# Reshaping a minibinder against a universal stress protein

A phenylalanine on one of the target's helices sits at the heart of this binding site, touched by all three helices of the starting minibinder. The target is a universal stress protein from Desulfobacterales, possibly a single domain of it, and the binder is 70 residues long.

Target sequence: MFKNILVPIDITKESSWTSIFPFAIAQAEKFDSKLNVMTVLDLKFVKMMNLVQADFGINAYKFPKDFRDEYMGKIEKQLEILMNERIPKNIETECFVREGKAYAEILTAAKELKADLIIIKASHQSAIKEYVLGGNSSQVMRYAKCPVLIVRNA

Starting binder: SKELEEKLSQVRQQILTIDDISFFKSLDKAAEEGEEIVDQIEEKDKEEVEEELIPFLDFVLEIINKFSKQ

Computed backbone of the complex, before any changes:
């Protein structure tokens, strides 16, 4: 039970992983689970650079398509460093980075990994309402084919 | 323009030399402003967009220099 856990985080937001990692670690220690930590990138800066290059007639050769892959690789390295610092070595882990819509990439990864649990953080609460699920969390809950555990700020 | 091309090339070359996650967080914040400028290309004169884009790229290069001092 819960042998293959998917843990999506936003590596650029400390609150994303500081609240999730202790919970995910506790589950993995209890069930002897593998943790698959992922982050999904919007790549706004890369998309903006590519758009400027195309619209102003700048040769795509100066900004090759592998620039995206190199950029994502840098972020994946930072994710590896974070996991090495924060997740005990006795827990089997893997990490990866995807690009696209967060909920869609999470669902695809869960299917590919045959995840039996997804642990995600609830979206930011509004100033008026406490804990409102964002679009990504809501979509993951709606379409996931395995249990989804939502971590909320208490 | 040649100035725009030079700054874009500098940003591309230098951005990959930094591995600090704080840099990428700063870059994502800056991208929101740059995205607004670029979104206006179809609605505005490209020369007007370029006039806003060049200072934005200088700001990005400033961020890169801050993290490159390490």

Nothing here is measured in a lab: every structure and every outcome is a computed prediction.

That central residue is the target's Phe45. The binder's first helix also runs along the target's Met49, Phe63 and Phe67, a loop reaches Lys74 and Gln78, the second helix passes Tyr71 and Lys44, and the third rests against Val52 and Phe56. Each round makes one replacement in the best design so far and is judged against it.

## Round 1: leucine in place of Ala31

With leucine in place of Ala31, the design behaves as a weaker binder in the prediction. Ala31, on the binder's second helix, lies against the target's Lys44 and Phe45. The variant has no reliable bound arrangement, so its contacts are unknown, but a space that suits a methyl group may be too tight for leucine. Alanine stays.

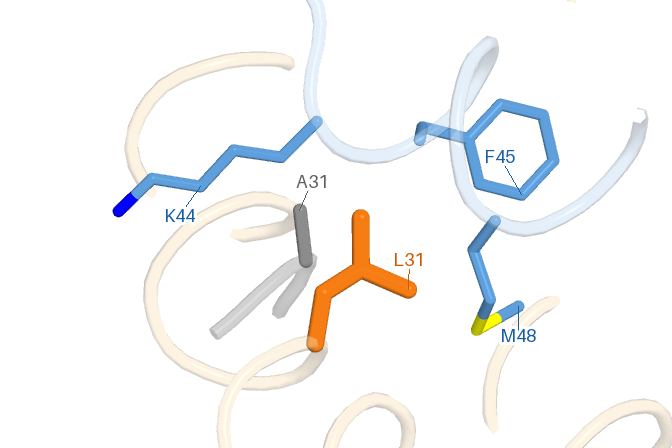
Leucine (orange) in place of the binder's Ala31 (gray), with the target's Lys44, Phe45 and Met48 in blue. The close-ups each come from a single predicted structure, whose polar contacts are dashed; some don't hold up in repeat predictions, and the text doesn't count them.

## Round 2: valine in place of Leu4

Valine in place of Leu4 gives about equal predicted affinity. Near the start of the binder's first helix, leucine touches the target's Phe56 and Ile58. The shorter valine makes no lasting contact, and the binder's Leu8 and Val11 also lose touch with the target's Met49. These contacts seem dispensable at this stage, but without a gain, leucine is kept.

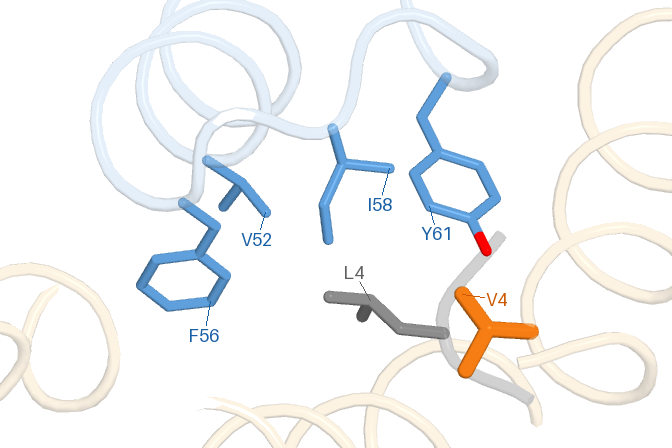
Valine in place of Leu4, with the target's Val52, Phe56, Ile58 and Tyr61.

## Round 3: tryptophan in place of Gly34

Incorporating tryptophan in place of Gly34 is expected to reduce affinity. This glycine, on the binder's second helix, only grazes the target's Met48, and the variant cannot be placed with confidence. A glycine with little contact need not mark an empty pocket: the surfaces may pass too closely for an indole ring. Glycine remains.

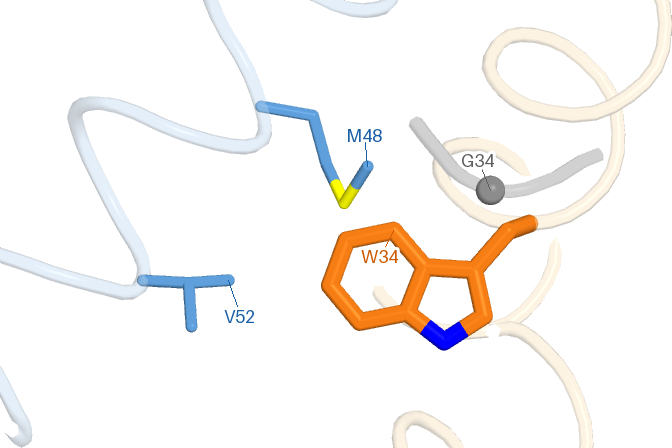
Tryptophan in place of Gly34, with the target's Met48 and Val52.

## Round 4: alanine in place of Leu8

Relative to the best design so far, alanine in place of Leu8 keeps predicted affinity near baseline. Leucine, on the binder's first helix, contacts the target's Met49 and Val52, whereas alanine touches Tyr61. Elsewhere, the binder's Leu57 picks up the target's Met49 and the binder's Phe56 meets the target's Phe45, which may offset the loss. The replacement is not kept.

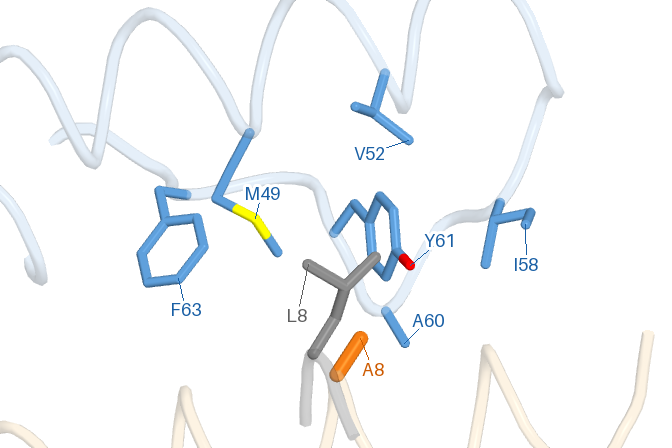
Alanine in place of Leu8, with the target's Met49, Val52, Tyr61 and Phe63.

## Round 5: histidine in place of Val60

Histidine in place of Val60 is likely a setback for predicted binding. From the binder's third helix, valine presses on the target's Phe45. No dependable complex emerges with histidine, whose larger, polar ring plausibly fits this nonpolar spot poorly. Valine stays.

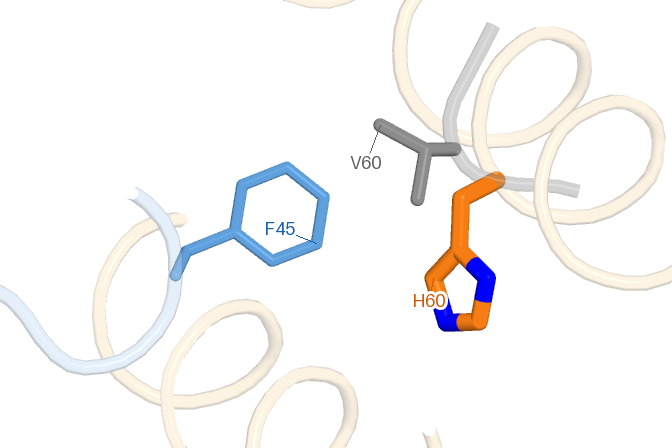
Histidine in place of Val60, with the target's Phe45.

## Round 6: valine in place of Ile15

Valine in place of Ile15 is predicted to bind more strongly than the best design so far. On the binder's first helix, isoleucine contacts the target's Phe45 and Phe67, while valine contacts Phe45 and Tyr71. The target's Met48 also changes partners, from the binder's Val38 to Glu35. Valine is still branched and nonpolar but one carbon smaller, which may let the helix settle more comfortably among the aromatic rings. Val15 is carried forward.

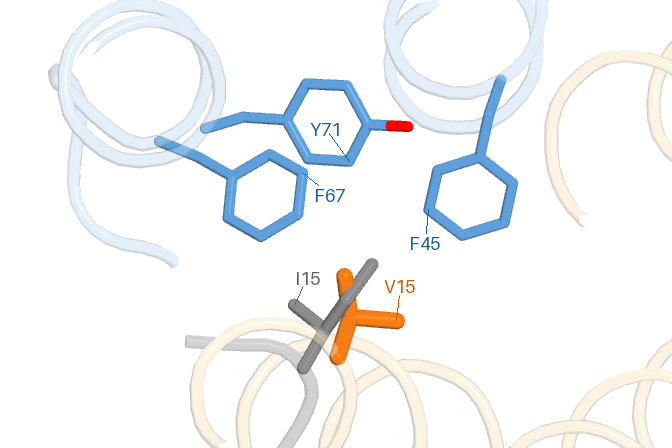
Valine in place of Ile15, with the target's Phe45, Phe67 and Tyr71.

## Round 7: tryptophan in place of Asp28

With tryptophan in place of Asp28, the design behaves as a severely compromised binder in the prediction. Aspartate, on the binder's second helix, brushes the target's Lys44, Phe45 and Tyr71. The variant yields no trustworthy complex. Tryptophan may crowd these neighbours, and it removes a negative charge near the lysine; this one replacement cannot separate the two effects. Aspartate is retained.

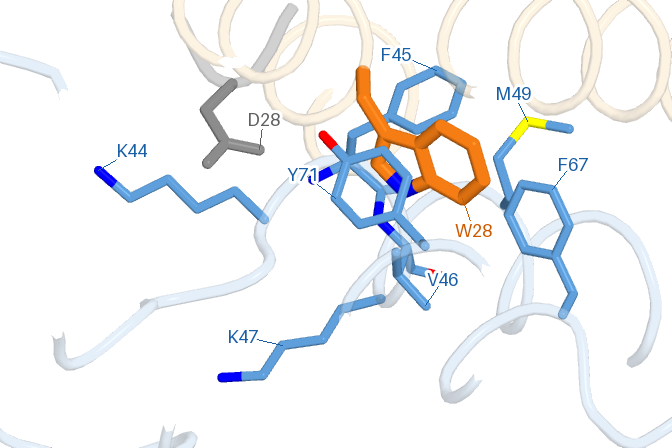
Tryptophan in place of Asp28, laid onto the earlier design's pose, with the target's Lys44, Phe45, Phe67 and Tyr71.

## Round 8: glycine in place of Arg12

Glycine in place of Arg12 leaves predicted affinity roughly level. Arginine, on the binder's first helix, lies along the target's Phe63, Pro64 and Phe67, which glycine only skims. The binder's Leu8 also loses the target's Phe63. In this design the arginine forms no hydrogen bond or salt bridge with the target, and its packing appears to add little. With no gain from glycine, arginine stays.

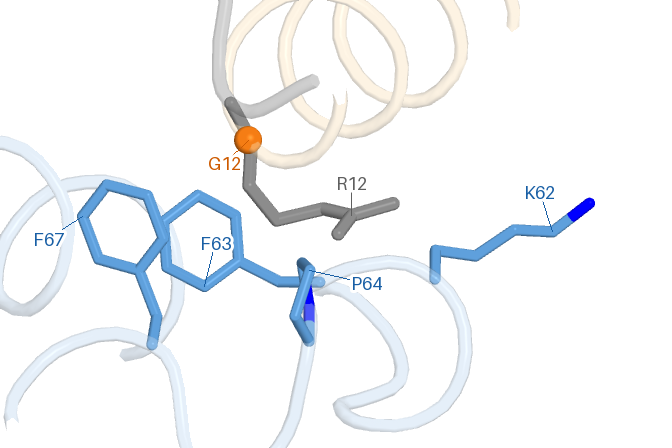
Glycine in place of Arg12, with the target's Phe63, Pro64 and Phe67.

## Round 9: tryptophan in place of Leu8

Incorporating tryptophan in place of Leu8 is expected to boost affinity. By now this first-helix leucine touches the target's Met49, Val52, Ile58 and Phe63. Tryptophan keeps those contacts, adds Gln53 and forms a hydrogen bond to the backbone of Met49. Since alanine made little difference here, leucine was probably underusing a pocket that suits a broad ring with an NH donor.

Nearby, the binder's Arg12 gains a hydrogen bond to the backbone of the target's Lys65 and a salt bridge with its Glu70. Some contacts go, including the backbone hydrogen bond from the binder's Asp19 to the target's Gln78. Trp8 joins Val15 in the best design so far.

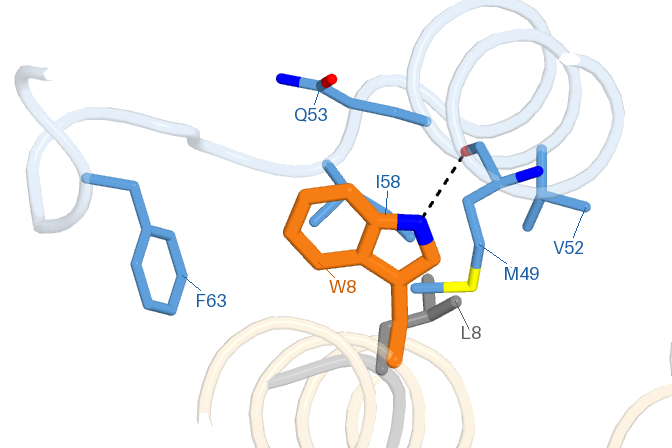
Tryptophan in place of Leu8, with the target's Met49, Val52, Gln53, Ile58 and Phe63.

## Round 10: methionine in place of Ile18

Against the best design so far, methionine in place of Ile18 sharply lowers predicted affinity. Isoleucine sits in the loop after the binder's first helix and scarcely reaches the target's Lys74; methionine has no stable contact. Yet the binder shifts on the target, and its Trp8 loses the hydrogen bond to the target's Met49. The branched isoleucine may help shape the loop in a way that flexible methionine cannot. Isoleucine is kept.

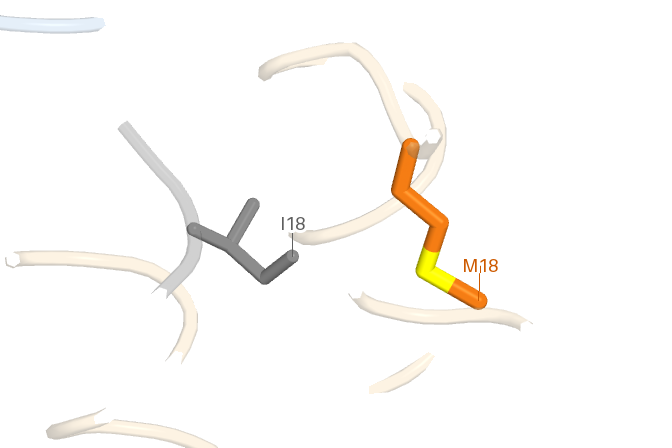
Methionine in place of Ile18, with the old binder laid onto the new pose and no target residue close enough to draw.

## Round 11: glycine in place of Arg12, with Trp8 present

Glycine in place of Arg12 is now likely a major setback for predicted binding. Besides resting on the target's Phe63 and Phe67, this first-helix arginine now bonds to the Lys65 backbone and pairs with Glu70. Glycine can do none of this, and no convincing complex is found. The same replacement was neutral before Trp8 arrived, which suggests that arginine matters once it is positioned to make polar contacts. Arg12 stays.

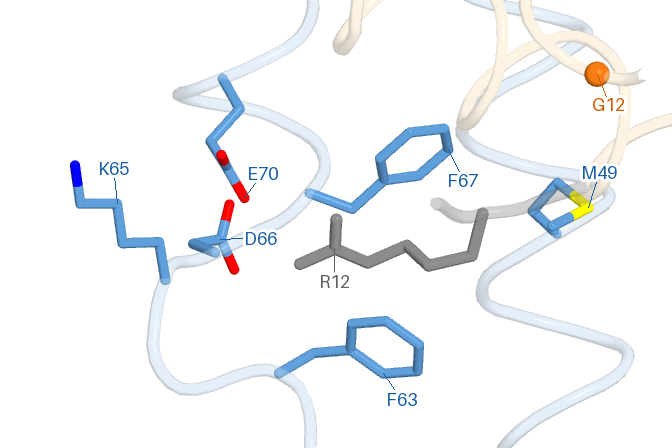
Glycine in place of Arg12, laid onto the earlier design's pose, with the target's Phe63, Lys65, Phe67 and Glu70.

## Round 12: asparagine in place of Phe24

Asparagine in place of Phe24 comes out stronger in predicted binding than the best design so far. Phenylalanine, early in the binder's second helix, leans on the target's Tyr71, Lys74 and Ile75. Asparagine instead touches Ile11 and forms a hydrogen bond with Gln78.

The binder's loop gains too: Ile18 makes a backbone hydrogen bond to the target's Gln78, and Asp19 a salt bridge with the target's Lys77. The binder's Val15 loses the target's Tyr71. A small amide may let the loop sit more snugly against this polar stretch than a bulky ring does. Asn24 is carried forward with Trp8 and Val15.

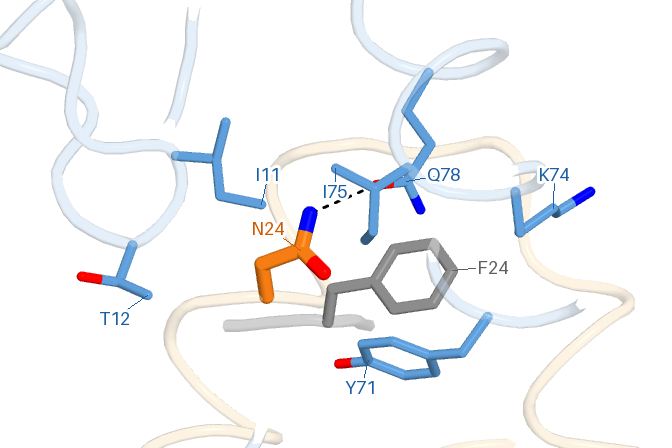
Asparagine in place of Phe24, with the target's Ile11, Tyr71, Lys74, Ile75 and Gln78.

## Round 13: methionine in place of Ile18, with Asn24 present

With methionine in place of Ile18, the design again behaves as a much weaker binder in the prediction. This loop position's backbone hydrogen bond moves from the target's Gln78 to Lys74. Farther off, the binder's Trp8 loses the target's Ala60, and Arg12 loses its bond to the target's Lys65. Methionine also fared badly before Ile18 bonded to Gln78, so altered loop shape is a likelier shared cause than that bond alone. Isoleucine remains.

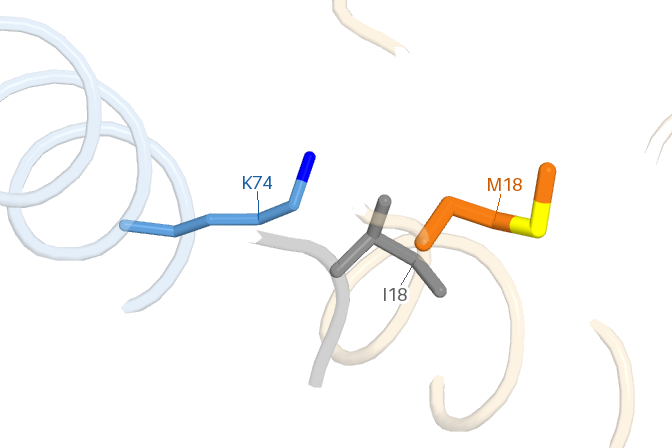
Methionine in place of Ile18, with the target's Lys74.

## Round 14: phenylalanine in place of Leu57

Phenylalanine in place of Leu57 yields approximate parity in predicted affinity. Leucine, on the binder's third helix, only just reaches the target's Met49, while phenylalanine lies against Met48, Met49 and Val52. The ring is a reasonable chemical match for this nonpolar patch, and the contacts do not explain why it brings no gain. Leucine stays.

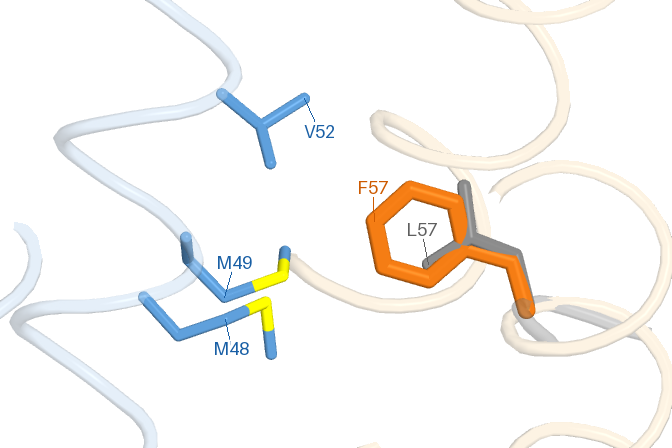
Phenylalanine in place of Leu57, with the target's Met48, Met49 and Val52.

## Round 15: leucine in place of Glu35

Incorporating leucine in place of Glu35 is not expected to alter affinity appreciably. On the binder's second helix, glutamate rests against the target's Lys44 without a salt bridge. Leucine keeps that contact and adds Lys47 and Met48, but the binder's Val38 lets go of the target's Met48. The new packing may simply substitute for the old. Glutamate is kept.

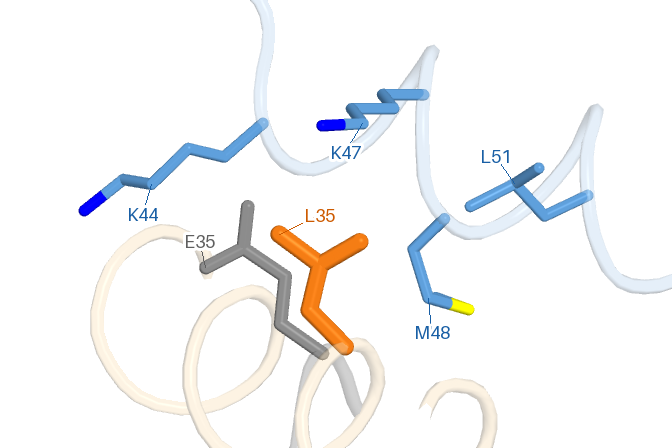
Leucine in place of Glu35, with the target's Lys44, Lys47, Met48 and Leu51.

## Round 16: tyrosine in place of Phe56

Compared with the best design so far, tyrosine in place of the binder's Phe56 holds predicted affinity about steady. Either ring reaches from the third helix to the target's Met48. The added hydroxyl finds no hydrogen-bond partner on the target and seems to cost nothing. Phenylalanine remains.

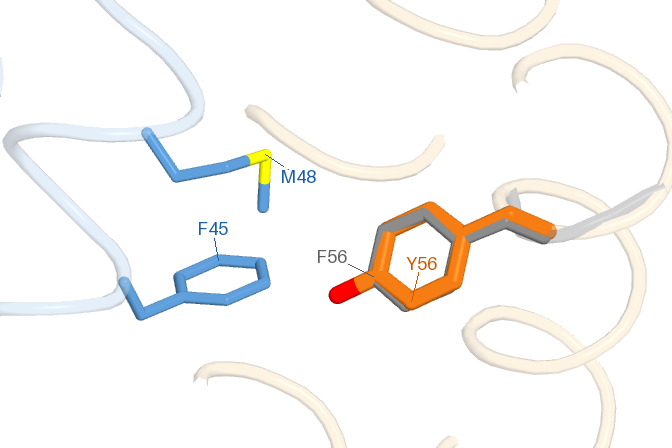
Tyrosine in place of the binder's Phe56, with the target's Phe45 and Met48.

## Round 17: tyrosine in place of Val15

Tyrosine in place of Val15 is likely a large step backward in predicted binding. This first-helix valine contacts the target's Phe45 and Phe67, and tyrosine adds Val46 and Tyr71. However, the binder's Trp8 loses the target's Ala60, Arg12 its bond to the target's Lys65, and Gln13 the target's Phe63. The ring may wedge the helix away from those partners. That fits valine's earlier advantage over isoleucine: this position seems to favor a compact side chain. Valine stays.

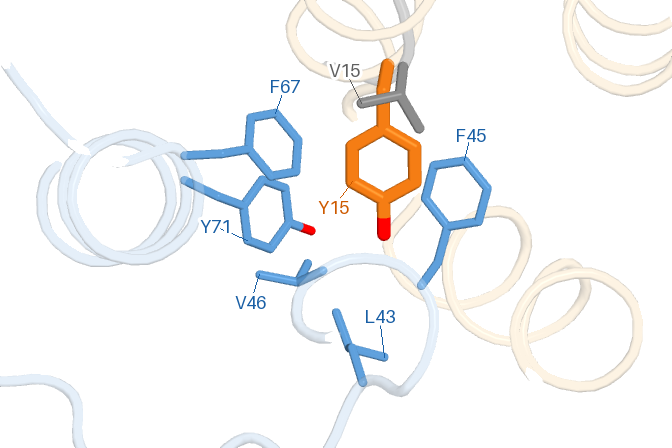
Tyrosine in place of Val15, with the old binder laid onto the new pose and the target's Phe45, Val46, Phe67 and Tyr71.

## Round 18: threonine in place of Asp20

Threonine in place of Asp20 is predicted to bind far more weakly than the best design so far. Aspartate, in the binder's loop, barely meets the target's Gln78, and threonine has no consistent contact. The binder's Trp8, Arg12 and Gln13 lose the same contacts as in the previous round. Direct contacts at position 20 do not explain so large a loss. Aspartate often caps the start of a helix and may set the local geometry here, although threonine can also serve as a cap. Aspartate is retained.

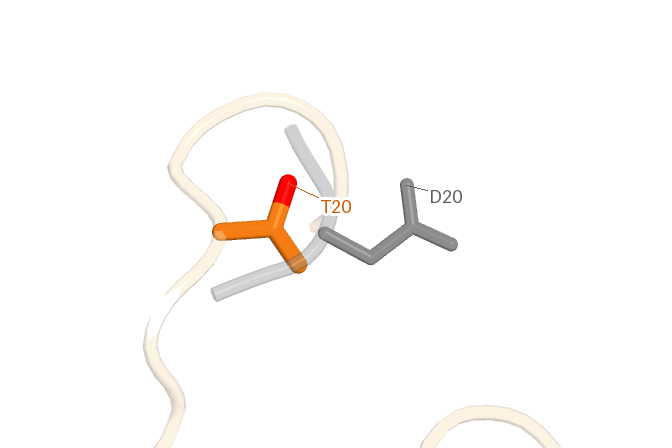
Threonine in place of Asp20, with the old binder laid onto the new pose and no target residue near enough to show.

## The final design

The best design overall carries tryptophan in place of Leu8, valine in place of Ile15 and asparagine in place of Phe24. Its interface is modelled with confidence, and it is predicted to bind far better than the starting design.

Final binder: SKELEEKWSQVRQQVLTIDDISFNKSLDKAAEEGEEIVDQIEEKDKEEVEEELIPFLDFVLEIINKFSKQ

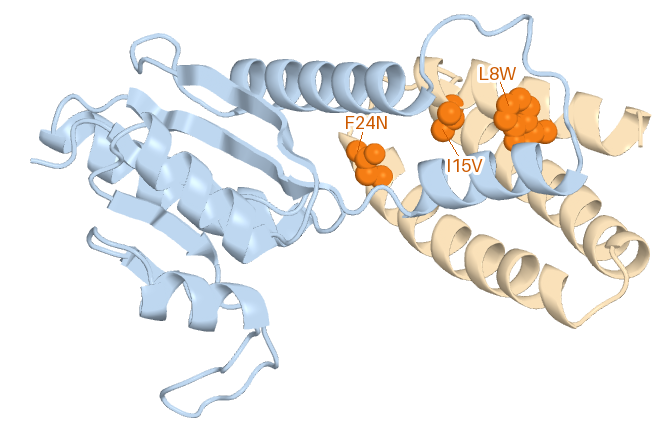
The whole final complex, with the target pale blue, the binder pale orange and the side chains that differ from the start as orange spheres.

## What this target wants from a binder

Along the binder's first helix, the predictions favor tryptophan at position 8, filling the pocket around the target's Met49, Val52, Ile58 and Phe63 and bonding to the Met49 backbone. With it, they favor arginine at 12 to reach the target's Lys65 backbone and Glu70.

Around the target's Phe45, they favor compact nonpolar side chains: valine at binder positions 15 and 60, and alanine at 31. Near the target's Gln78, they favor asparagine at 24 and a loop that keeps Ile18 and Asp20. That loop also carries Asp19, which pairs with the target's Lys74 and Lys77 but was never varied.

The replacements tried at binder positions 4, 35, 56 and 57 make little predicted difference. The predictions argue against added bulk at 15, 28, 31, 34 and 60, against removing Arg12 once Trp8 is present, and against treating a loop residue as free to change just because it hardly touches the target.